# Reading a nanobody interface on a ThiS family protein

The starting design is a nanobody (VHH) modelled against a bacterial ThiS family protein. All structures here are computed, and every verdict on binding comes from a prediction rather than a measurement.

Target: MPTVHFTSHLQAFVECPSVEVGPGALGAVLDEALSDNERLRTYIFDEQRRLRRHVMLFVDGHVVTDRVGLTDEVAAGSEVHVMQALSGG

Starting design: DVQLVESGGGLVQPGGSLRLSCAASGDISSVEAYGWYRQAPGKQRELVATITSSGNTYYADSVKGRFTISRDNAKNTVYLQMNSLRPEDTAVYYCNAASLRDDGYLEEYWGQGTLVTVSS

In silico complex, binder last:
């Protein structure tokens, strides 16, 4: 099963444990990973369900460029990293 | 547009060290992440390390503990410190920048590459 990881910088604001979820399109993978953590969801997505500007996504270490459609395929065994891009600035 | 120029490659013995530099210029205010990739002859390009604008880092398992990505914002330069080099680290190393576009997509820019040879 793929694992979704959240960086330690996010942990300063909200509890964000790593989550094992089903494979599929990245958008669905993230929806499942955040299904029981609405506080974390609000740090990652805005009210229009768009990825917040300061959030970066990586699938197996490669940066996700389709931040709008979130169509990247996440396979069984993949690692998804959710990282904060902005540092105080 | 973003321009990336790598330097610092060369020939080094196994166990040695090199520091790669990537000077970034142009429209760099929208760059959200820099990365180092490498491509050995006959292989696909693979990610080595990534650093975000907030300083978050990721490393491929094959380089964890040996390589360190960092950046100097004053110089707009990204570094890859490579220690304990092995022959399998031999590759052309490419700098990458991911820039946030107005439509919300990221656009990637690539440098020309710098060759690292670890001679056994």
């Amino acid at each position: 099963m793929p694992t979704v990881h959240f960086t330690s910088h996010l942990q300063a604001f909200v509890e964000c444990p790593s989550v094992e979820v089903g494979p599929g399109a990245l958008g669905a993978v993230l929806d499942e990973a955040l299904s029981d953590n609405e506080r974390l969801r609000t740090y990652i997505f805005d009210e229009q369900r768009r990825l917040r500007r300061h959030v970066m996504l990586f699938v197996d270490g490669h940066v996700v460029t389709d931040r709008v459609g979130l169509t990247d395929e996440v396979a069984a065994g993949s690692e998804v990293h959710v990282m904060q891009a902005l540092s105080g600035g | 547009d973003v321009q990336l120029v790598e330097s610092g490659g060369g020939l080094v013995q196994p166990g040695g060290s090199l520091r790669l530099s990537c000077a970034a210029s142009g429209d760099i205010s929208s760059v959200e992440a820099y990365g180092w990739y490498r491509q050995a002859p006959g292989k696909q390009r693979e990610l080595v390390a990534t650093i975000t604008s907030s300083g978050n880092t990721y490393y491929a398992d094959s380089v964890k503990g040996r390589f360190t990505i960092s950046r100097d914002n004053a110089k707009n330069t990204v570094y890859l410190q490579m220690n304990s080099l092995r022959p399998e680290d031999t590759a052309v190393y490419y700098c990458n920048a991911a820039s946030l576009r107005d439509d919300g997509y990221l656009e990637e820019y690539w440098g020309q590459g710098t060759l690292v040879t670890v001679s056994s």

Numbering is sequential along each chain, not by an antibody scheme. The binder's CDR2 lies across target strand residues F58, H81 and M83 and reaches the loop at A85 and L86. CDR3 follows the target loop from V63 to V68, while CDR1 meets target M56. Every edit is to the binder, and each variant is compared with its parent, the best design so far.

## CDR2 and the target's strands

Q: T52 rests on target F58 and M83, and Y58 on target G61 and H81. What do T52Y and Y58K do together?

A: The pair is computed to be strongly unfavorable, and the binder has no reliable placement. A ring may crowd position 52, or lysine may suit the largely nonpolar strand surface poorly.

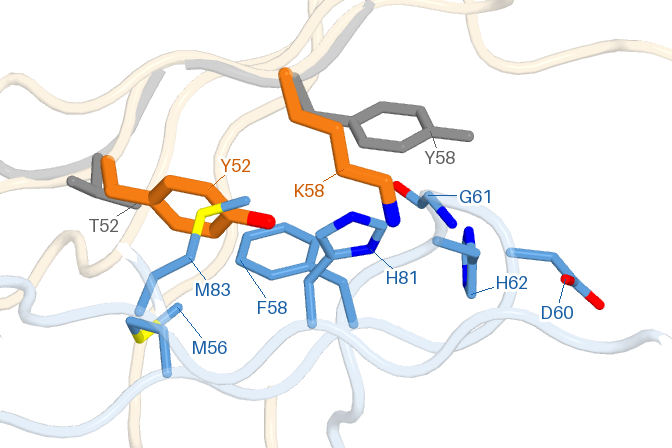
T52Y and Y58K, laid onto the parent's pose near target F58, H81 and M83, with old side chains gray, new ones orange and target residues blue. Only one of the repeated predictions is pictured each time, with dashes for its possible hydrogen bonds; the text follows the consensus of the predictions, so the two can differ.

Q: What about T52G, removing the side chain against target F58 and M83, with D103E, where aspartate grazes target V68?

A: This is computed to be highly unfavorable, again without a trustworthy pose. Lost packing and a looser CDR2 are plausible causes, though D103E may contribute.

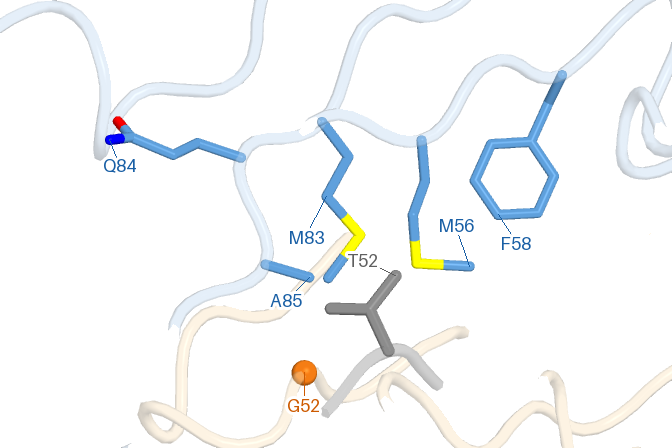
T52G beside target F58, M83 and A85.

## CDR3 and the loop around target R67

Q: S53 skims target A85, L86 and S87, and L100 lies against target R53 and R67. How do S53D and L100F fare?

A: They are computed to be unfavorable, and the docking becomes uncertain. Either the added charge or the rigid ring could be responsible.

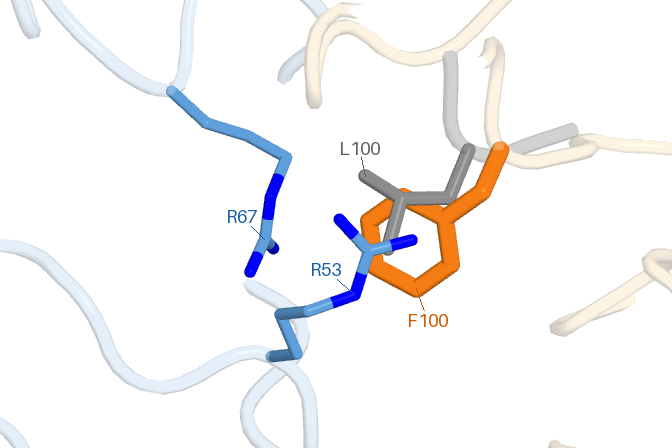
L100F with target R53 and R67.

Q: What happens with L100I alone, against target R53 and R67?

A: The change is computed to be very unfavorable, leaving no dependable pose. Isoleucine is as hydrophobic as leucine but branches closer to the backbone, so shape probably matters here.

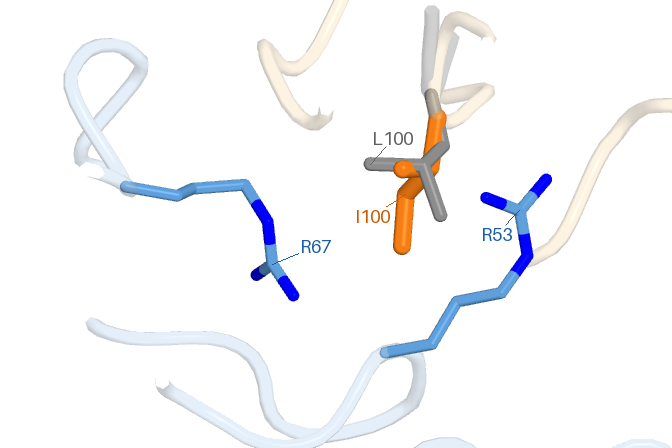
L100I with target R53 and R67.

Q: Y105 hydrogen-bonds to target D66 and touches target V68, while E108 meets target V63 and T65. What follows from Y105A and E108P?

A: Together they are computed to be strongly unfavorable, and the model cannot settle the complex. Alanine offers little contact surface and proline may distort CDR3, but their effects cannot be separated.

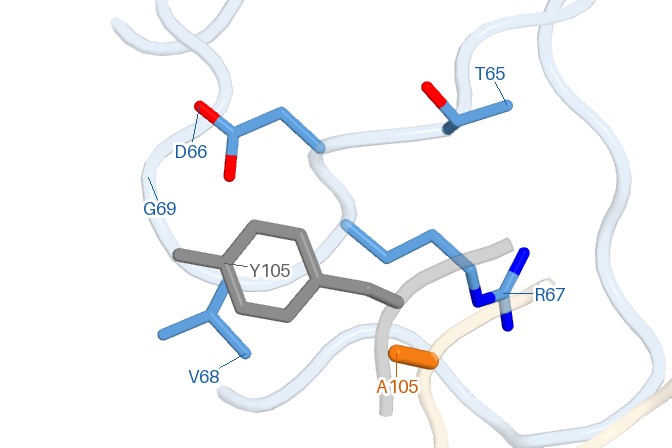
Y105A near target D66, R67 and V68.

Q: The backbone of G104 hydrogen-bonds to target R67, and Y105 engages target D66 and V68. What do G104R and Y105R bring?

A: The result is computed to be about neutral. R104 bonds backbone to backbone with target R67 and leans on target V68, while R105 only brushes the loop. The binder's D103 backbone also gains a bond to target R67, perhaps helping offset the lost tyrosine contacts.

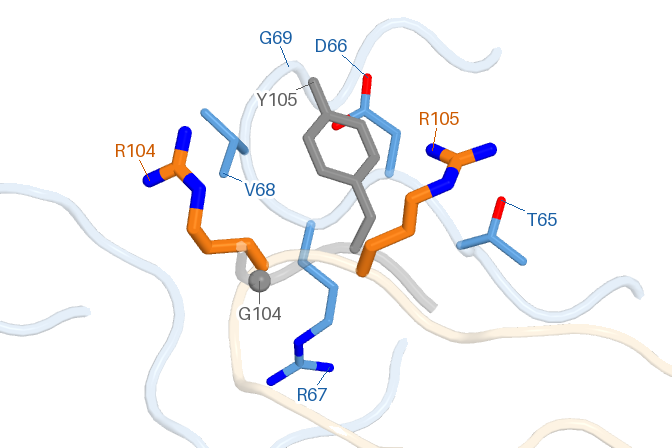
G104R and Y105R along target T65 through G69.

Q: T57 just reaches target M83, and L100 contacts target R53 and R67. What comes of T57I with L100M?

A: Predicted binding is essentially unchanged. M100 keeps both arginine contacts, I57 has no consistent partner, and T52 loses target M83. Flexible, nonpolar methionine can probably follow the arginines' hydrocarbon stems as leucine does.

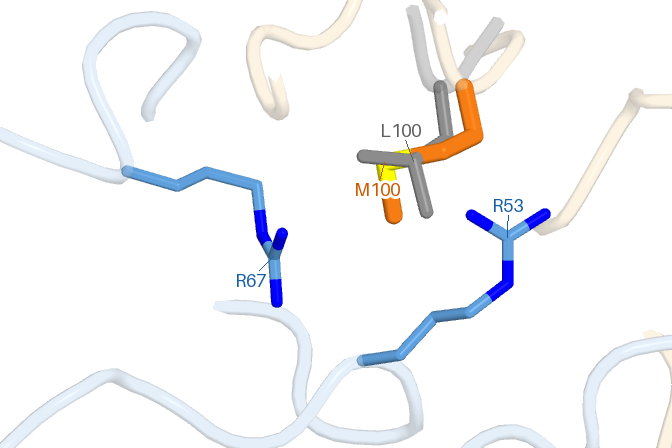
L100M with target R53 and R67.

Q: L106 touches target M56, T65 and R67 and shares a backbone hydrogen bond with T65. How does L106H compare?

A: It is computed to be roughly neutral. Histidine keeps those interactions, adds target V63 and bonds to the backbone of target V64, while S54 loses target A85. The position seems to tolerate polarity.

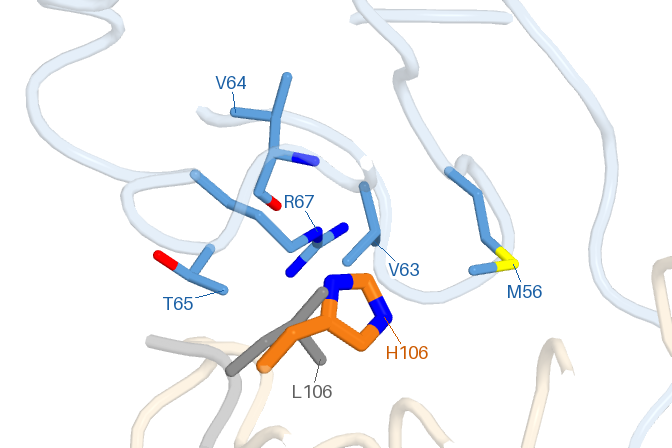
L106H among target M56, V63, V64, T65 and R67.

## CDR1 and target M56

Q: E32 sits against target M56. What does E32H do?

A: This edit is computed to be favorable, and the variant becomes the parent. H32 retains target M56, reaches target A85 and hydrogen-bonds to the backbone of target R53. A33 also meets target M56, although Y37, T52 and A98 each shed some packing. Histidine likely suits this nonpolar spot better than a carboxylate, and it can donate a hydrogen bond.

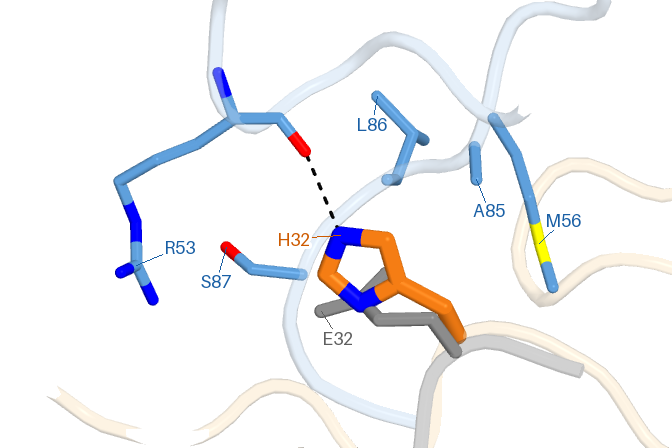
E32H near target R53, M56 and A85.

## The CDR3 contacts and the edge of CDR2

Q: L106 now contacts target T65 and R67, with its backbone bonded to T65. What is the effect of L106G?

A: It is computed to be sharply unfavorable, with no credible docking. Glycine could still make the backbone bond, which suggests that a side chain is needed to fill space or steady the loop.

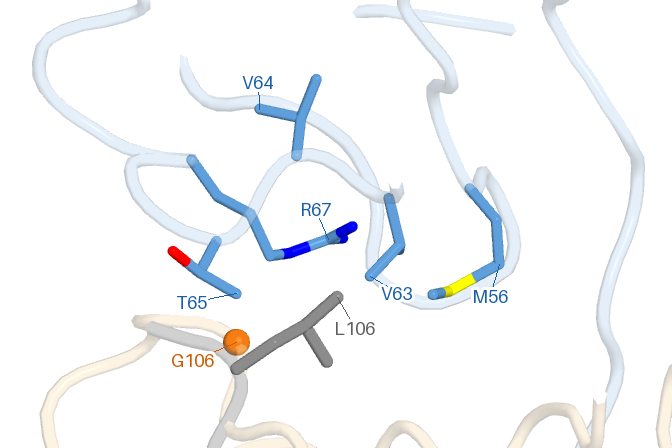
L106G near target V63, T65 and R67.

Q: With T57 grazing target M83 and L100 against target R53 and R67, how do T57F and L100Q fare?

A: The combination is computed to be unfavorable. F57 remains peripheral, and Q100 keeps target R53 but loses R67. A polar amide may cover the arginine stems less well, though T57F could share the blame.

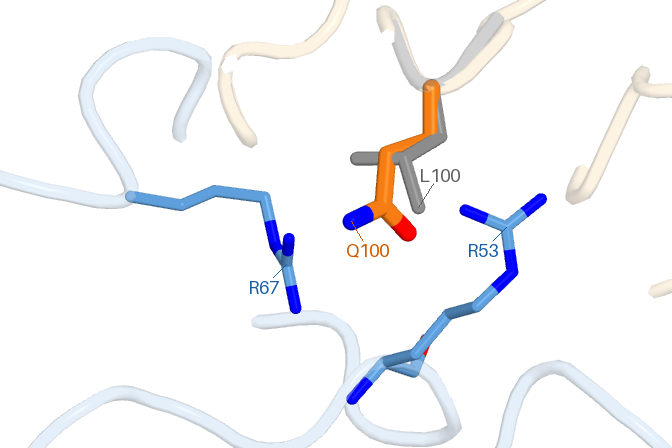
L100Q with target R53 and R67.

Q: What does T57I do by itself, where threonine only skims target M83?

A: It is computed to be neutral. I57 makes no lasting target contact, which probably explains why it matters so little.

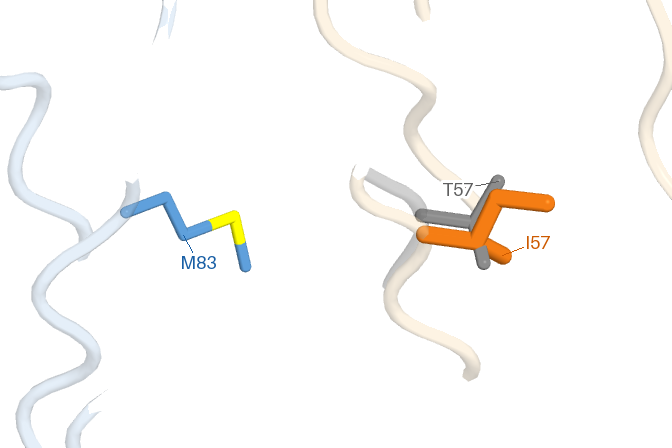
T57I near target M83.

Q: V31 has no steady target partner, and S53 lightly touches target A85 and L86. What about V31I with S53N?

A: These are computed to be unfavorable. I31 stays off the target, while N53 gains a backbone bond with target A85 and rests on target L86. The contacts do not explain the decline.

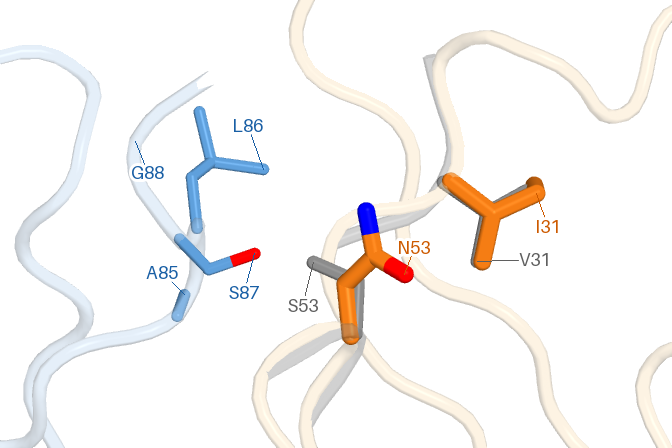
V31I and S53N, shown with target A85 through G88.

Q: What if T57I, at the fringe of target M83, accompanies L106M, where leucine meets target T65 and R67?

A: The variant is computed to be level with the parent. I57 stays marginal, while M106 preserves leucine's interactions and adds target M56 and V63. Y37 bonds to the backbone of target G61 and A98 regains target V63, but T50 loses target F58. Extra contacts need not improve predicted binding.

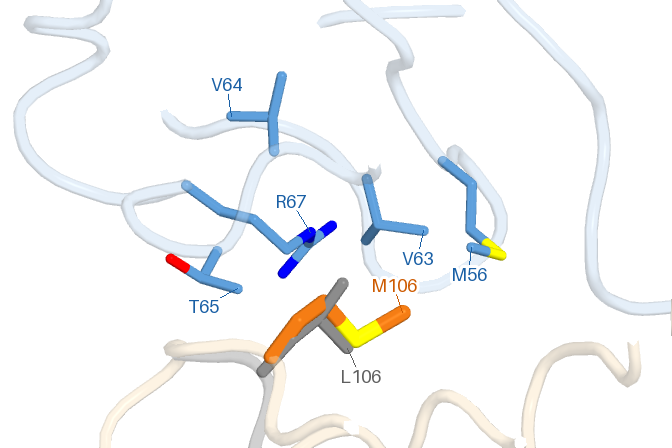
L106M among target M56, V63, T65 and R67.

## The strand face and the neighboring loop

Q: T57 brushes target M83, and Y58 lies on target G61 and H81. What do T57I and Y58L give?

A: They are computed to be strongly favorable, and both carry forward. L58 trades target G61 for F58 and M83 while keeping H81, and I57 remains peripheral. Since T57I alone is neutral on the same parent, Y58L likely supplies the gain, its compact side chain fitting this hydrophobic patch better than tyrosine.

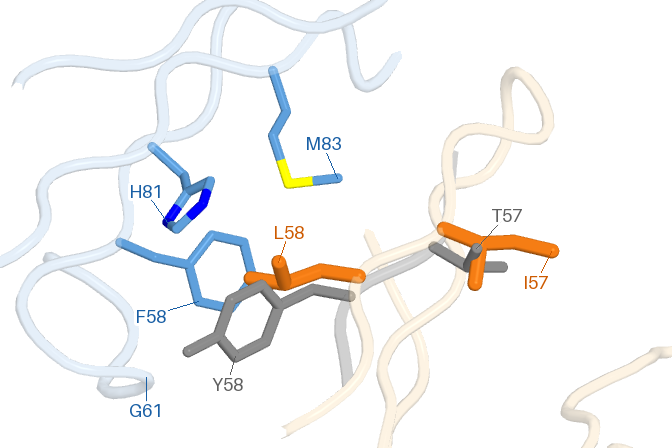
T57I and Y58L near target F58, G61, H81 and M83.

Q: Y105 engages target D66 and V68, and L106 meets target M56, T65 and R67. How do Y105N and L106N perform?

A: The pair is computed to be favorable and joins the parent. N105 gives up target D66, touches target T65 and V68, and hydrogen-bonds to the backbone of target R67 and V68. N106 exchanges target M56 for V63, keeping target R67 and the backbone bond with T65. Small amides plausibly suit this loop's exposed backbone, but neither edit can take sole credit.

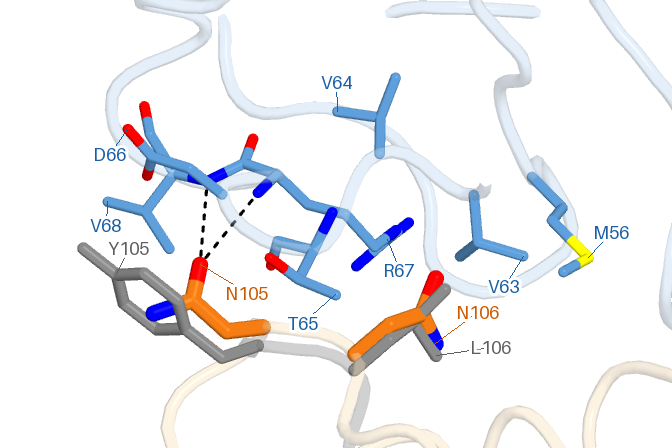
Y105N and L106N along target V63 through V68.

Q: L58 now rests on target H81 and M83. What does L58I change?

A: The swap is computed to be strongly unfavorable. I58 touches target F58, H81 and M83, and S54, N56 and N106 gain contacts, but H32 loses its bond to the backbone of target R53. Branching near the backbone may shift the binder, although the contacts hardly explain so large a drop.

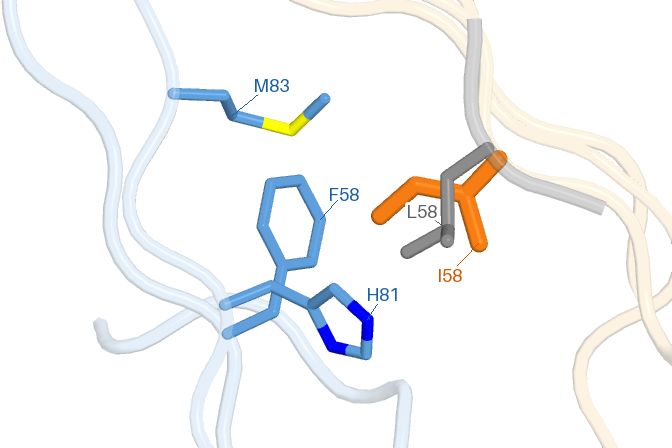
L58I against target F58, H81 and M83.

## The whole interface

The best design carries E32H, T57I, Y58L, Y105N and L106N. It is computed to be far more favorable than the start, with a confidently predicted interface.

Final design: DVQLVESGGGLVQPGGSLRLSCAASGDISSVHAYGWYRQAPGKQRELVATITSSGNILYADSVKGRFTISRDNAKNTVYLQMNSLRPEDTAVYYCNAASLRDDGNNEEYWGQGTLVTVSS

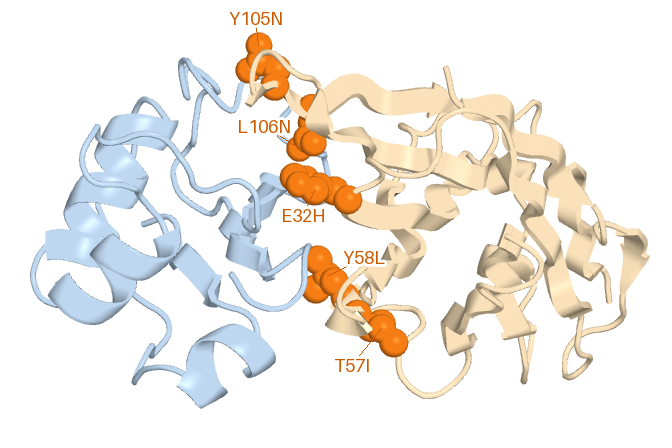
The final complex, with the target pale blue, the binder pale orange and side chains that differ from the start as orange spheres.

The predictions favor leucine at binder position 58, against target H81 and M83, and histidine at 32, covering target M56 and bonding to the backbone of target R53. Between them, the small polar CDR2 residues T52, S53, S54 and N56 hydrogen-bond to the backbone of target Q84 and A85, with N56 also bonding to target H9. Position 57 appears to contribute little.

In CDR3, the predictions favor leucine at 100 against target R53 and R67, with methionine tolerated, and paired asparagines at 105 and 106 along the target loop. Position 106 also accepts leucine, histidine or methionine.

They argue against isoleucine at 58 or 100 and glycine at 106. Replacing T52 with tyrosine or glycine, or E108 with proline, also looks risky, though those edits appear only in pairs. Overall, the modelled target favors closely fitted nonpolar side chains on its strand face and hydrogen bonds to the backbone around it.